This site on a YheE family protein from Bacillales poses a mixed chemical problem. Its helices, strands and loops set acidic and basic side chains among aromatic and aliphatic ones, so an antibody Fv must fit both a shape and a patchwork of charge. All structures and binding outcomes here come from computation, and none has been measured.

Target: MMTHFTYQPFLSKQTRRREYRISFFYKGQLYNGIYHYDGQIDWDERPDEADIKKLTTQVHEFMLFHVYDA

Starting Fv: VH: QVQLQQSGAELVKPGASVKLSCKASGYDFDLSNMHWVKQRPGQGLEWIGEINPEDGDTNYNQIFEGKATLTVDKSSTTAYLQLSSLTSEDSAVYYCARSFGKIKYLHYWGQGTSVTVSS VL: DIVMTQSPSSLTVTAGEKVTMTCKSSQSLLDKNNLDNKLTWYQQIPGQPPKLLIYWADERFSGVPDRFTGSGSGTDFTLTISSVQAEDLAVYYCQNSYTSPITFGVGTKLELK

Computed backbone of the complex, before any changes:
Amino acid sequence: MMTHFTYQPFLSKQTRRREYRISFFYKGQLYNGIYHYDGQIDWDERPDEADIKKLTTQVHEFMLFHVYDA
Amino acid sequence: QVQLQQSGAELVKPGASVKLSCKASGYDFDLSNMHWVKQRPGQGLEWIGEINPEDGDTNYNQIFEGKATLTVDKSSTTAYLQLSSLTSEDSAVYYCARSFGKIKYLHYWGQGTSVTVSS
Amino acid sequence: DIVMTQSPSSLTVTAGEKVTMTCKSSQSLLDKNNLDNKLTWYQQIPGQPPKLLIYWADERFSGVPDRFTGSGSGTDFTLTISSVQAEDLAVYYCQNSYTSPITFGVGTKLELK
């Protein structure tokens, strides 16, 4: 479960779209990255492959229901 | 609450054009692409294309190039589908549907607009 | 274009039965960056617009009952309804949600006996 999820909007120079710098804790580890408007995440440090699908899904659902549809 | 409210049924003659509308509410219109999907009676689904409401950028299914034109009006949060040179093949229900950003699954759909092309 | 092939075209079942339907894509839908499959399932009840059921092959969308399960990887995908109810009578579509153009299967129609 992600805790302390934060997101900060910025205007991406590459896409000219609002994208988000994200940060959160999972199992005691801090994760940072950019959530793109196409749903891809550019991680500062890529999670273990055992976790990456789960983390990507949880971040996506947070963004969908709490940022875009809120 | 998110809503996509589509314009009413159209009965039109071959060769004419029609412009369908999709009024969006309950979310930031600029954050999500609007898609249009065609469904002929008793048939499956065909993706027409999508439009980025912020800048009007479009991406069309090749089979609808020259047939369909997608536009938006940001001040009224309304997306439009214009169909030109109508034939009986254009008789269908047309849905607007919203994706999250440029993601390609469609989590909200309008109620559909029936277009009937008759001579 | 990615061709989506659904099978069977129709199913007739008794309420409470388990139902399985398949979807095959002409190209892999695996996104190697996220390790997820960009395959989407929709339910369309007659007279209604399509409704999202499953995204990314196996993720139930909010409010979708537990009896709906998506599975599969690469090019081969399955939608399972563990105990069919009367309200599940619909056409089910799979969709390539990986690349443009968005493409749909022709649907599997579910009917009760």

Numbering is sequential along each chain. Antibody residues are marked heavy or light, and the others belong to the target. Each mutant is compared with its parent, the best design so far.

## Heavy Y108Q

Is heavy Y108Q worth synthesizing for tighter binding?

Prediction: Probably not; binding looks unchanged. This CDR-H3 tyrosine only grazes D69, and glutamine finds no stable partner, so there is apparently little to lose.

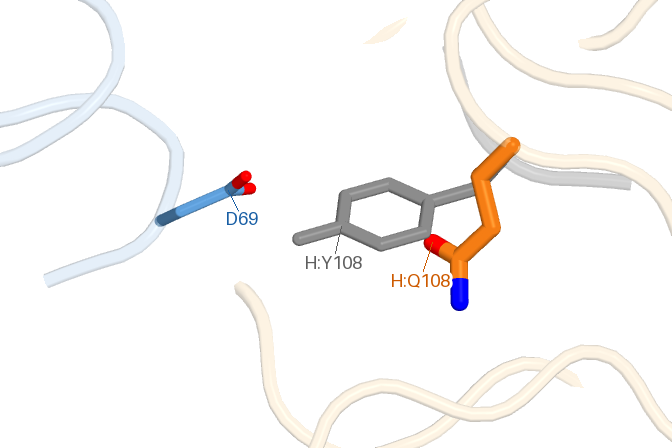
Heavy Y108Q near D69, with the old side chain gray, the new one orange and target residues blue. Throughout, dashed lines are the polar contacts of just the one model drawn; the discussion ignores those that don't recur across predictions.

## Heavy L31F

Does heavy L31F make a better binder?

Prediction: No, it is about the same. In CDR-H1, leucine and phenylalanine both rest against R18 and Y68. The larger ring reaches no new partner.

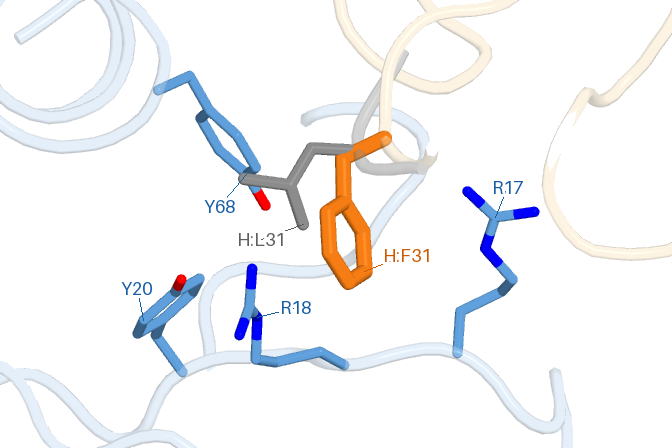
Heavy L31F with R17, R18, Y20 and Y68.

## Heavy Y105D

Heavy Y105D: keep or toss?

Prediction: Toss; binding worsens greatly. This CDR-H3 tyrosine lies against H60 and hydrogen-bonds to it. Losing the ring and hydroxyl probably matters, but the aspartate mutant cannot be placed reliably, leaving its contacts uncertain.

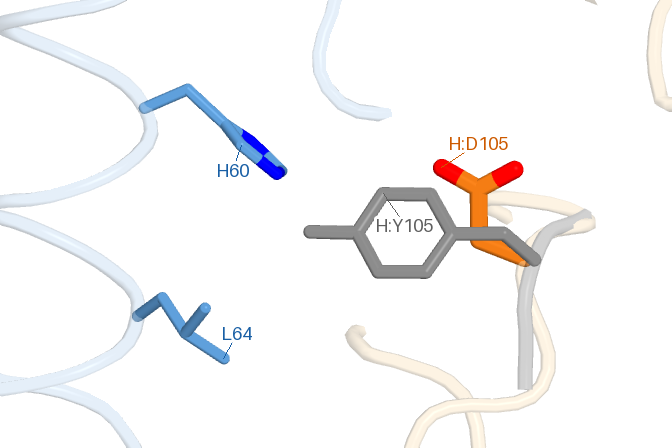
Heavy Y105D with H60 and L64.

## Heavy R98A

Would heavy R98A help or hurt the interaction?

Prediction: Hurt. This CDR-H3 arginine forms a salt bridge with D69, which alanine cannot replace. Heavy Y108 gains a hydrogen bond to D69, evidently too little compensation, and several light-chain contacts disappear.

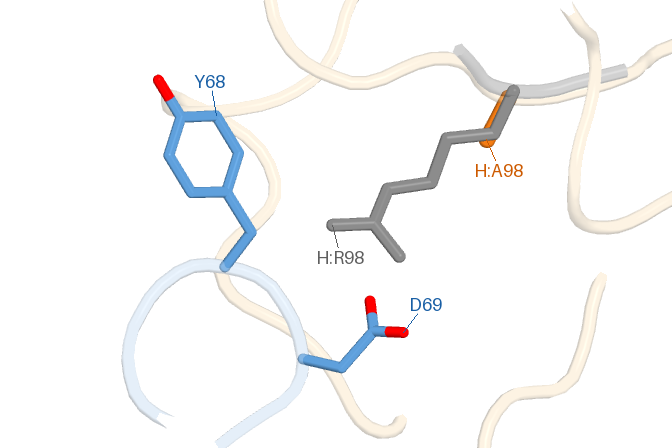
Heavy R98A with Y68 and D69.

## Light S62K

Does the antibody bind better with light S62K?

Prediction: No, about the same. Serine and lysine both touch F65 from CDR-L2, and the added charge finds no salt bridge.

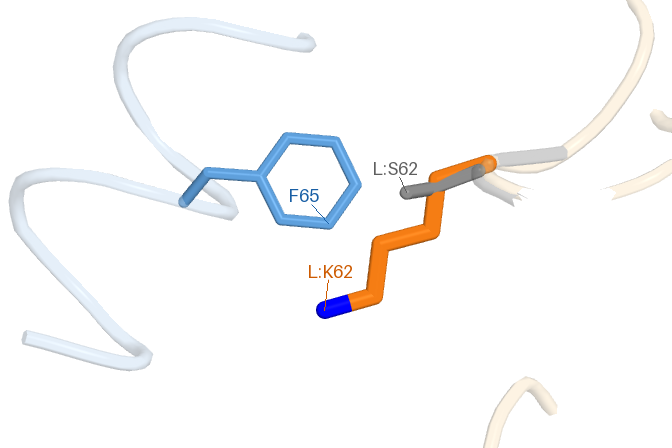
Light S62K beside F65.

## Heavy K102D

How does heavy K102D alter the interaction?

Prediction: It is enhanced, and this mutant becomes the parent. Both CDR-H3 residues contact Y37 and D38, with a backbone-to-backbone hydrogen bond to Y37. The changes lie elsewhere: heavy N52 switches its hydrogen bond from R17 to Y37, heavy D57 gains a salt bridge with R17, and heavy F100 loses Y35 and M63. An acid may suit the neighborhood of R17 better than lysine does.

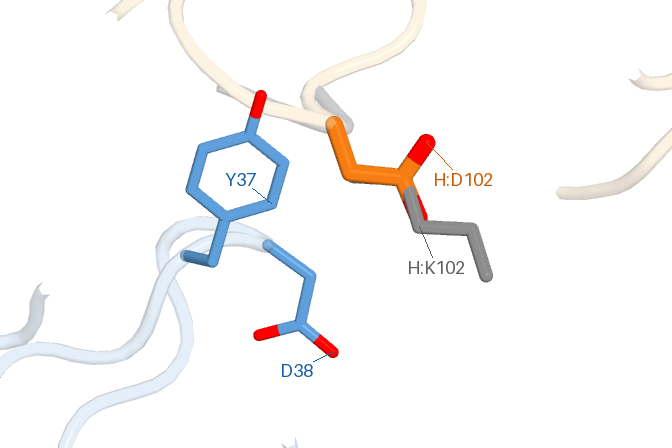
Heavy K102D with Y37 and D38.

## Heavy Y105F with light Y55V

Is heavy Y105F with light Y55V worth making for tighter binding?

Prediction: No, it probably binds worse. Heavy F105 lacks the hydroxyl for bonding to H60 and contacts L64 instead. In the light framework, valine loses the tyrosine's packing on H60 and hydrogen bond to E61. Either substitution could be responsible.

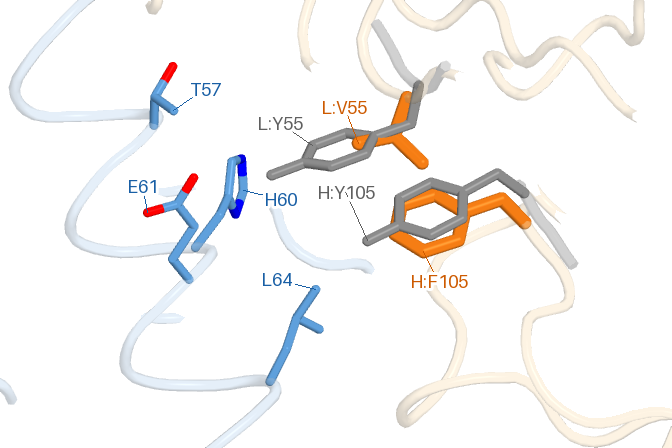
Heavy Y105F and light Y55V with T57, H60, E61 and L64.

## Heavy D102L

Does heavy D102L improve the binder?

Prediction: No, it makes a worse one. Leucine keeps the backbone bond and the contacts with Y37 and D38, while heavy D28 loses its salt bridge with R18. The local contacts do not explain the decline, though the missing charge might.

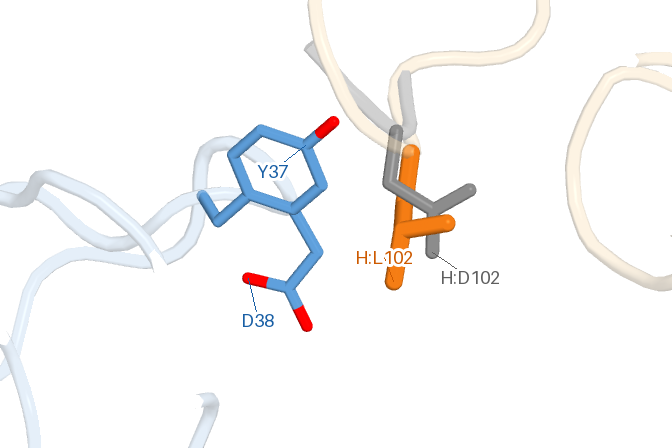
Heavy D102L with Y37 and D38.

## Heavy Y105L with light N33R

Heavy Y105L with light N33R: keep or toss?

Prediction: Toss; binding worsens. Heavy L105 only brushes H60. In CDR-L1, arginine retains a backbone bond to R46 and touches Q40, but loses the asparagine's other hydrogen bonds to Q40, R46 and the I41 backbone. The two effects cannot be separated.

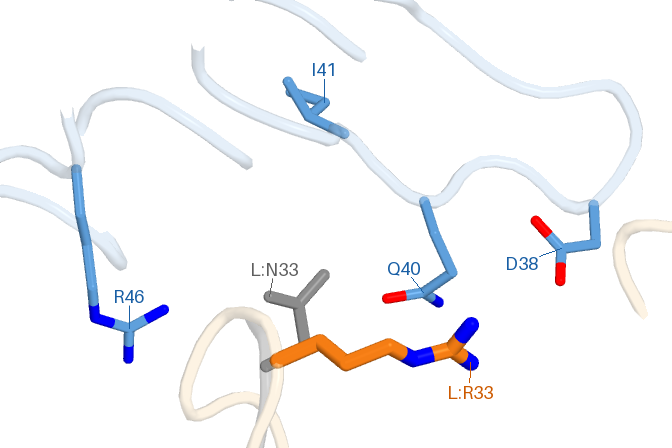
Light N33R with D38, Q40, I41 and R46.

## Light D36L

Would light D36L help or hurt?

Prediction: Help, and this mutant becomes the parent. The CDR-L1 aspartate hardly reaches T56, whereas leucine packs against it, plausibly suiting the threonine's methyl group. Light N33 gains a hydrogen bond to D42, and light N34 gains bonds to T56 and the I41 backbone, although some heavy-chain contacts with R18 and H60 lapse.

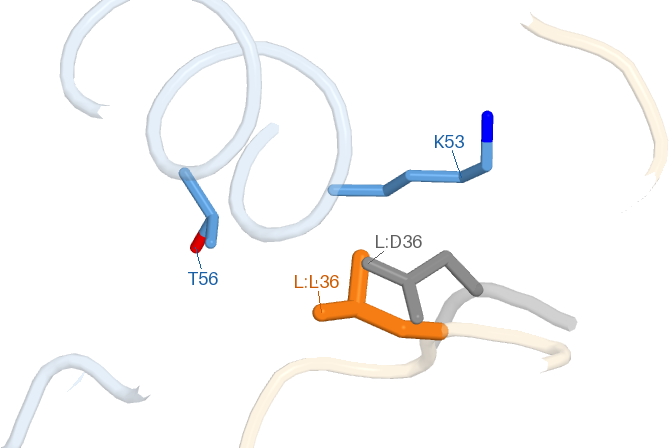
Light D36L with K53 and T56.

## Heavy I103V

Is binding better with heavy I103V?

Prediction: No, about the same. This CDR-H3 isoleucine covers D38 and G39. Valine, one carbon smaller, keeps only D38, suggesting that the G39 contact contributes little.

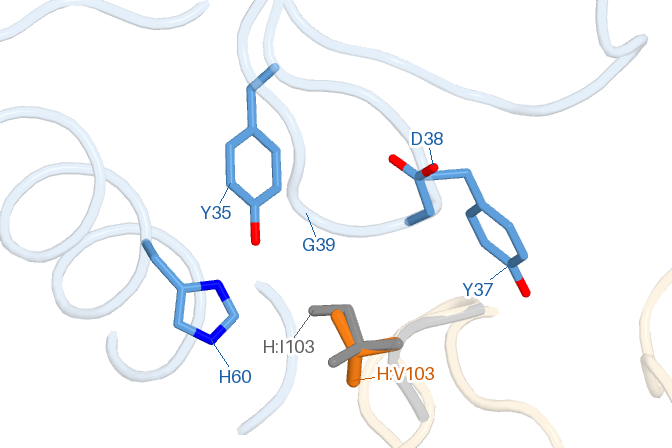
Heavy I103V with Y35, Y37, D38, G39 and H60.

## Heavy D57F with heavy Y105E

How do heavy D57F and heavy Y105E together alter the interaction?

Prediction: It is diminished. In CDR-H2, phenylalanine replaces a salt bridge to R17 with a glancing touch. Heavy E105 loses the tyrosine's hydrogen bond and scarcely meets H60. Both losses may contribute.

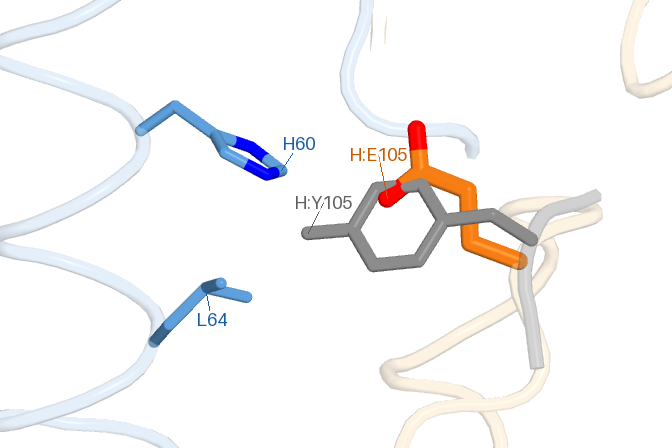
Heavy Y105E with H60 and L64.

## Heavy D102I

Is heavy D102I worth synthesizing for tighter binding?

Prediction: No, it probably binds worse. Isoleucine preserves the direct contacts with Y37 and D38, but heavy N33 and heavy N52 lose hydrogen bonds to Y37, and heavy D55 loses its salt bridge with R17. Aspartate may help organize this polar network.

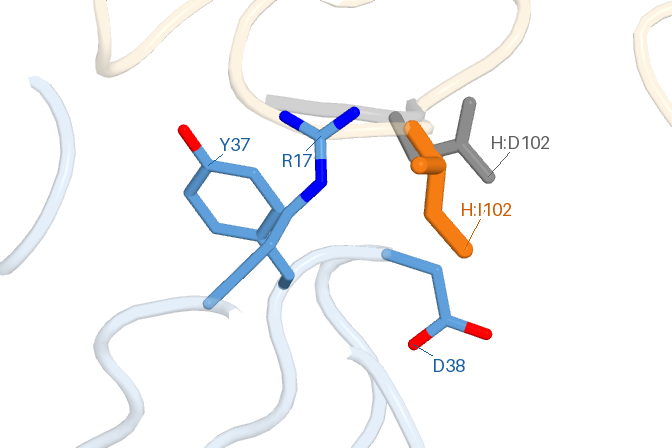
Heavy D102I with R17, Y37 and D38.

## Light E59Q

Does light E59Q make a better binder?

Prediction: No, it is much the same. This CDR-L2 glutamate pairs with K53 but also sits near the like-charged E61. Glutamine still touches T57 while removing both attraction and repulsion, which may cancel.

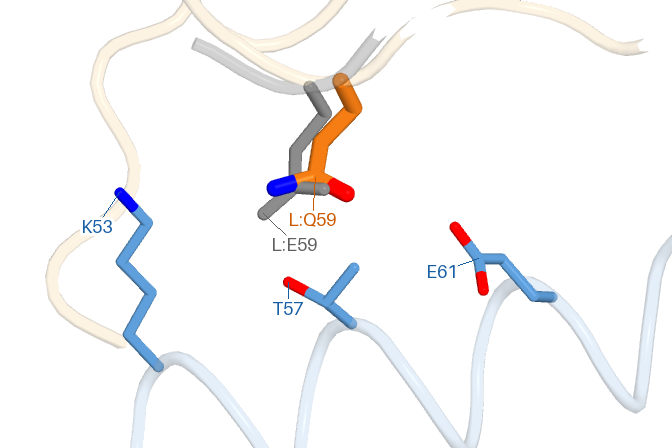
Light E59Q with K53, T57 and E61.

## Heavy F100A with light E59V

Heavy F100A with light E59V: keep or toss?

Prediction: Keep; binding improves. In CDR-H3, alanine gives up L64 but still touches Y68. Light V59 stays against T57, shedding both the K53 salt bridge and the repulsion from E61. Heavy Y105 regains its packing on H60, and heavy H107 hydrogen-bonds to D69. Less bulk may let the loop settle, but neither substitution is tested alone.

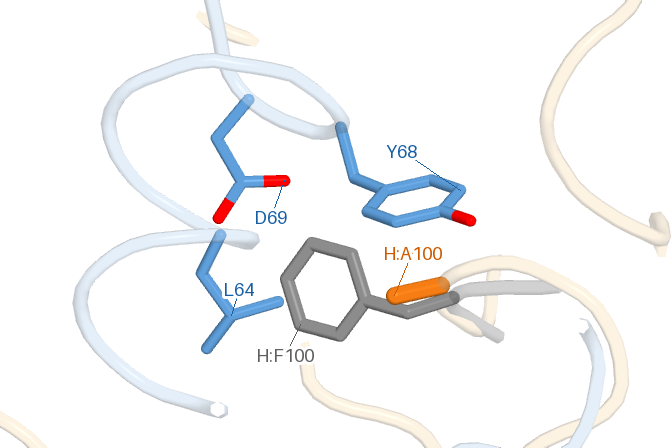
Heavy F100A with L64, Y68 and D69.

## What this target wants

The best design carries heavy F100A, heavy K102D, light D36L and light E59V. It is predicted to bind far better than the starting Fv, with a confidently modelled interface.

Final Fv: VH: QVQLQQSGAELVKPGASVKLSCKASGYDFDLSNMHWVKQRPGQGLEWIGEINPEDGDTNYNQIFEGKATLTVDKSSTTAYLQLSSLTSEDSAVYYCARSAGDIKYLHYWGQGTSVTVSS VL: DIVMTQSPSSLTVTAGEKVTMTCKSSQSLLDKNNLLNKLTWYQQIPGQPPKLLIYWADVRFSGVPDRFTGSGSGTDFTLTISSVQAEDLAVYYCQNSYTSPITFGVGTKLELK

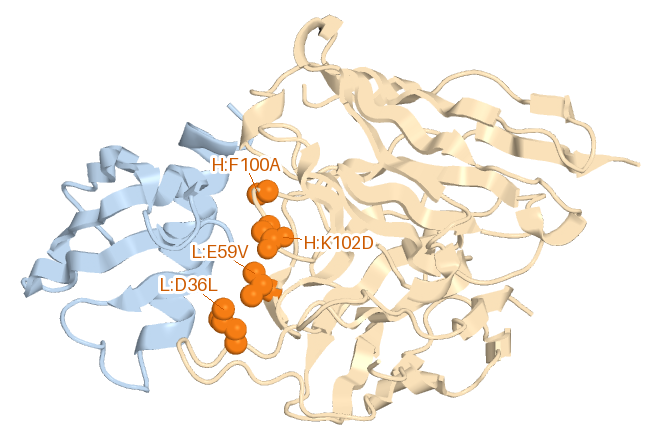
The final complex, with the target pale blue, the binder pale orange and substituted side chains as orange spheres.

The predictions favor tyrosine at heavy 105 against H60, arginine at heavy 98 against D69, and aspartate at heavy 102 beside Y37. They also favor leucine over aspartate at light 36, against T56. Small nonpolar residues at heavy 100 and light 59 are favored as a pair.

With less direct support, they favor retaining the acids at heavy 55 and 57 for R17, light Y55 for H60 and E61, and light N33 for its hydrogen bonds around I41. The substitutions tried at heavy 31, 103 and 108 and light 62 make little predicted difference.

The changes to avoid are removing the heavy R98 charge, putting a branched hydrophobic residue at heavy 102, and replacing heavy Y105. Every mutant lacking that tyrosine is predicted to bind worse, though only aspartate is tested there alone.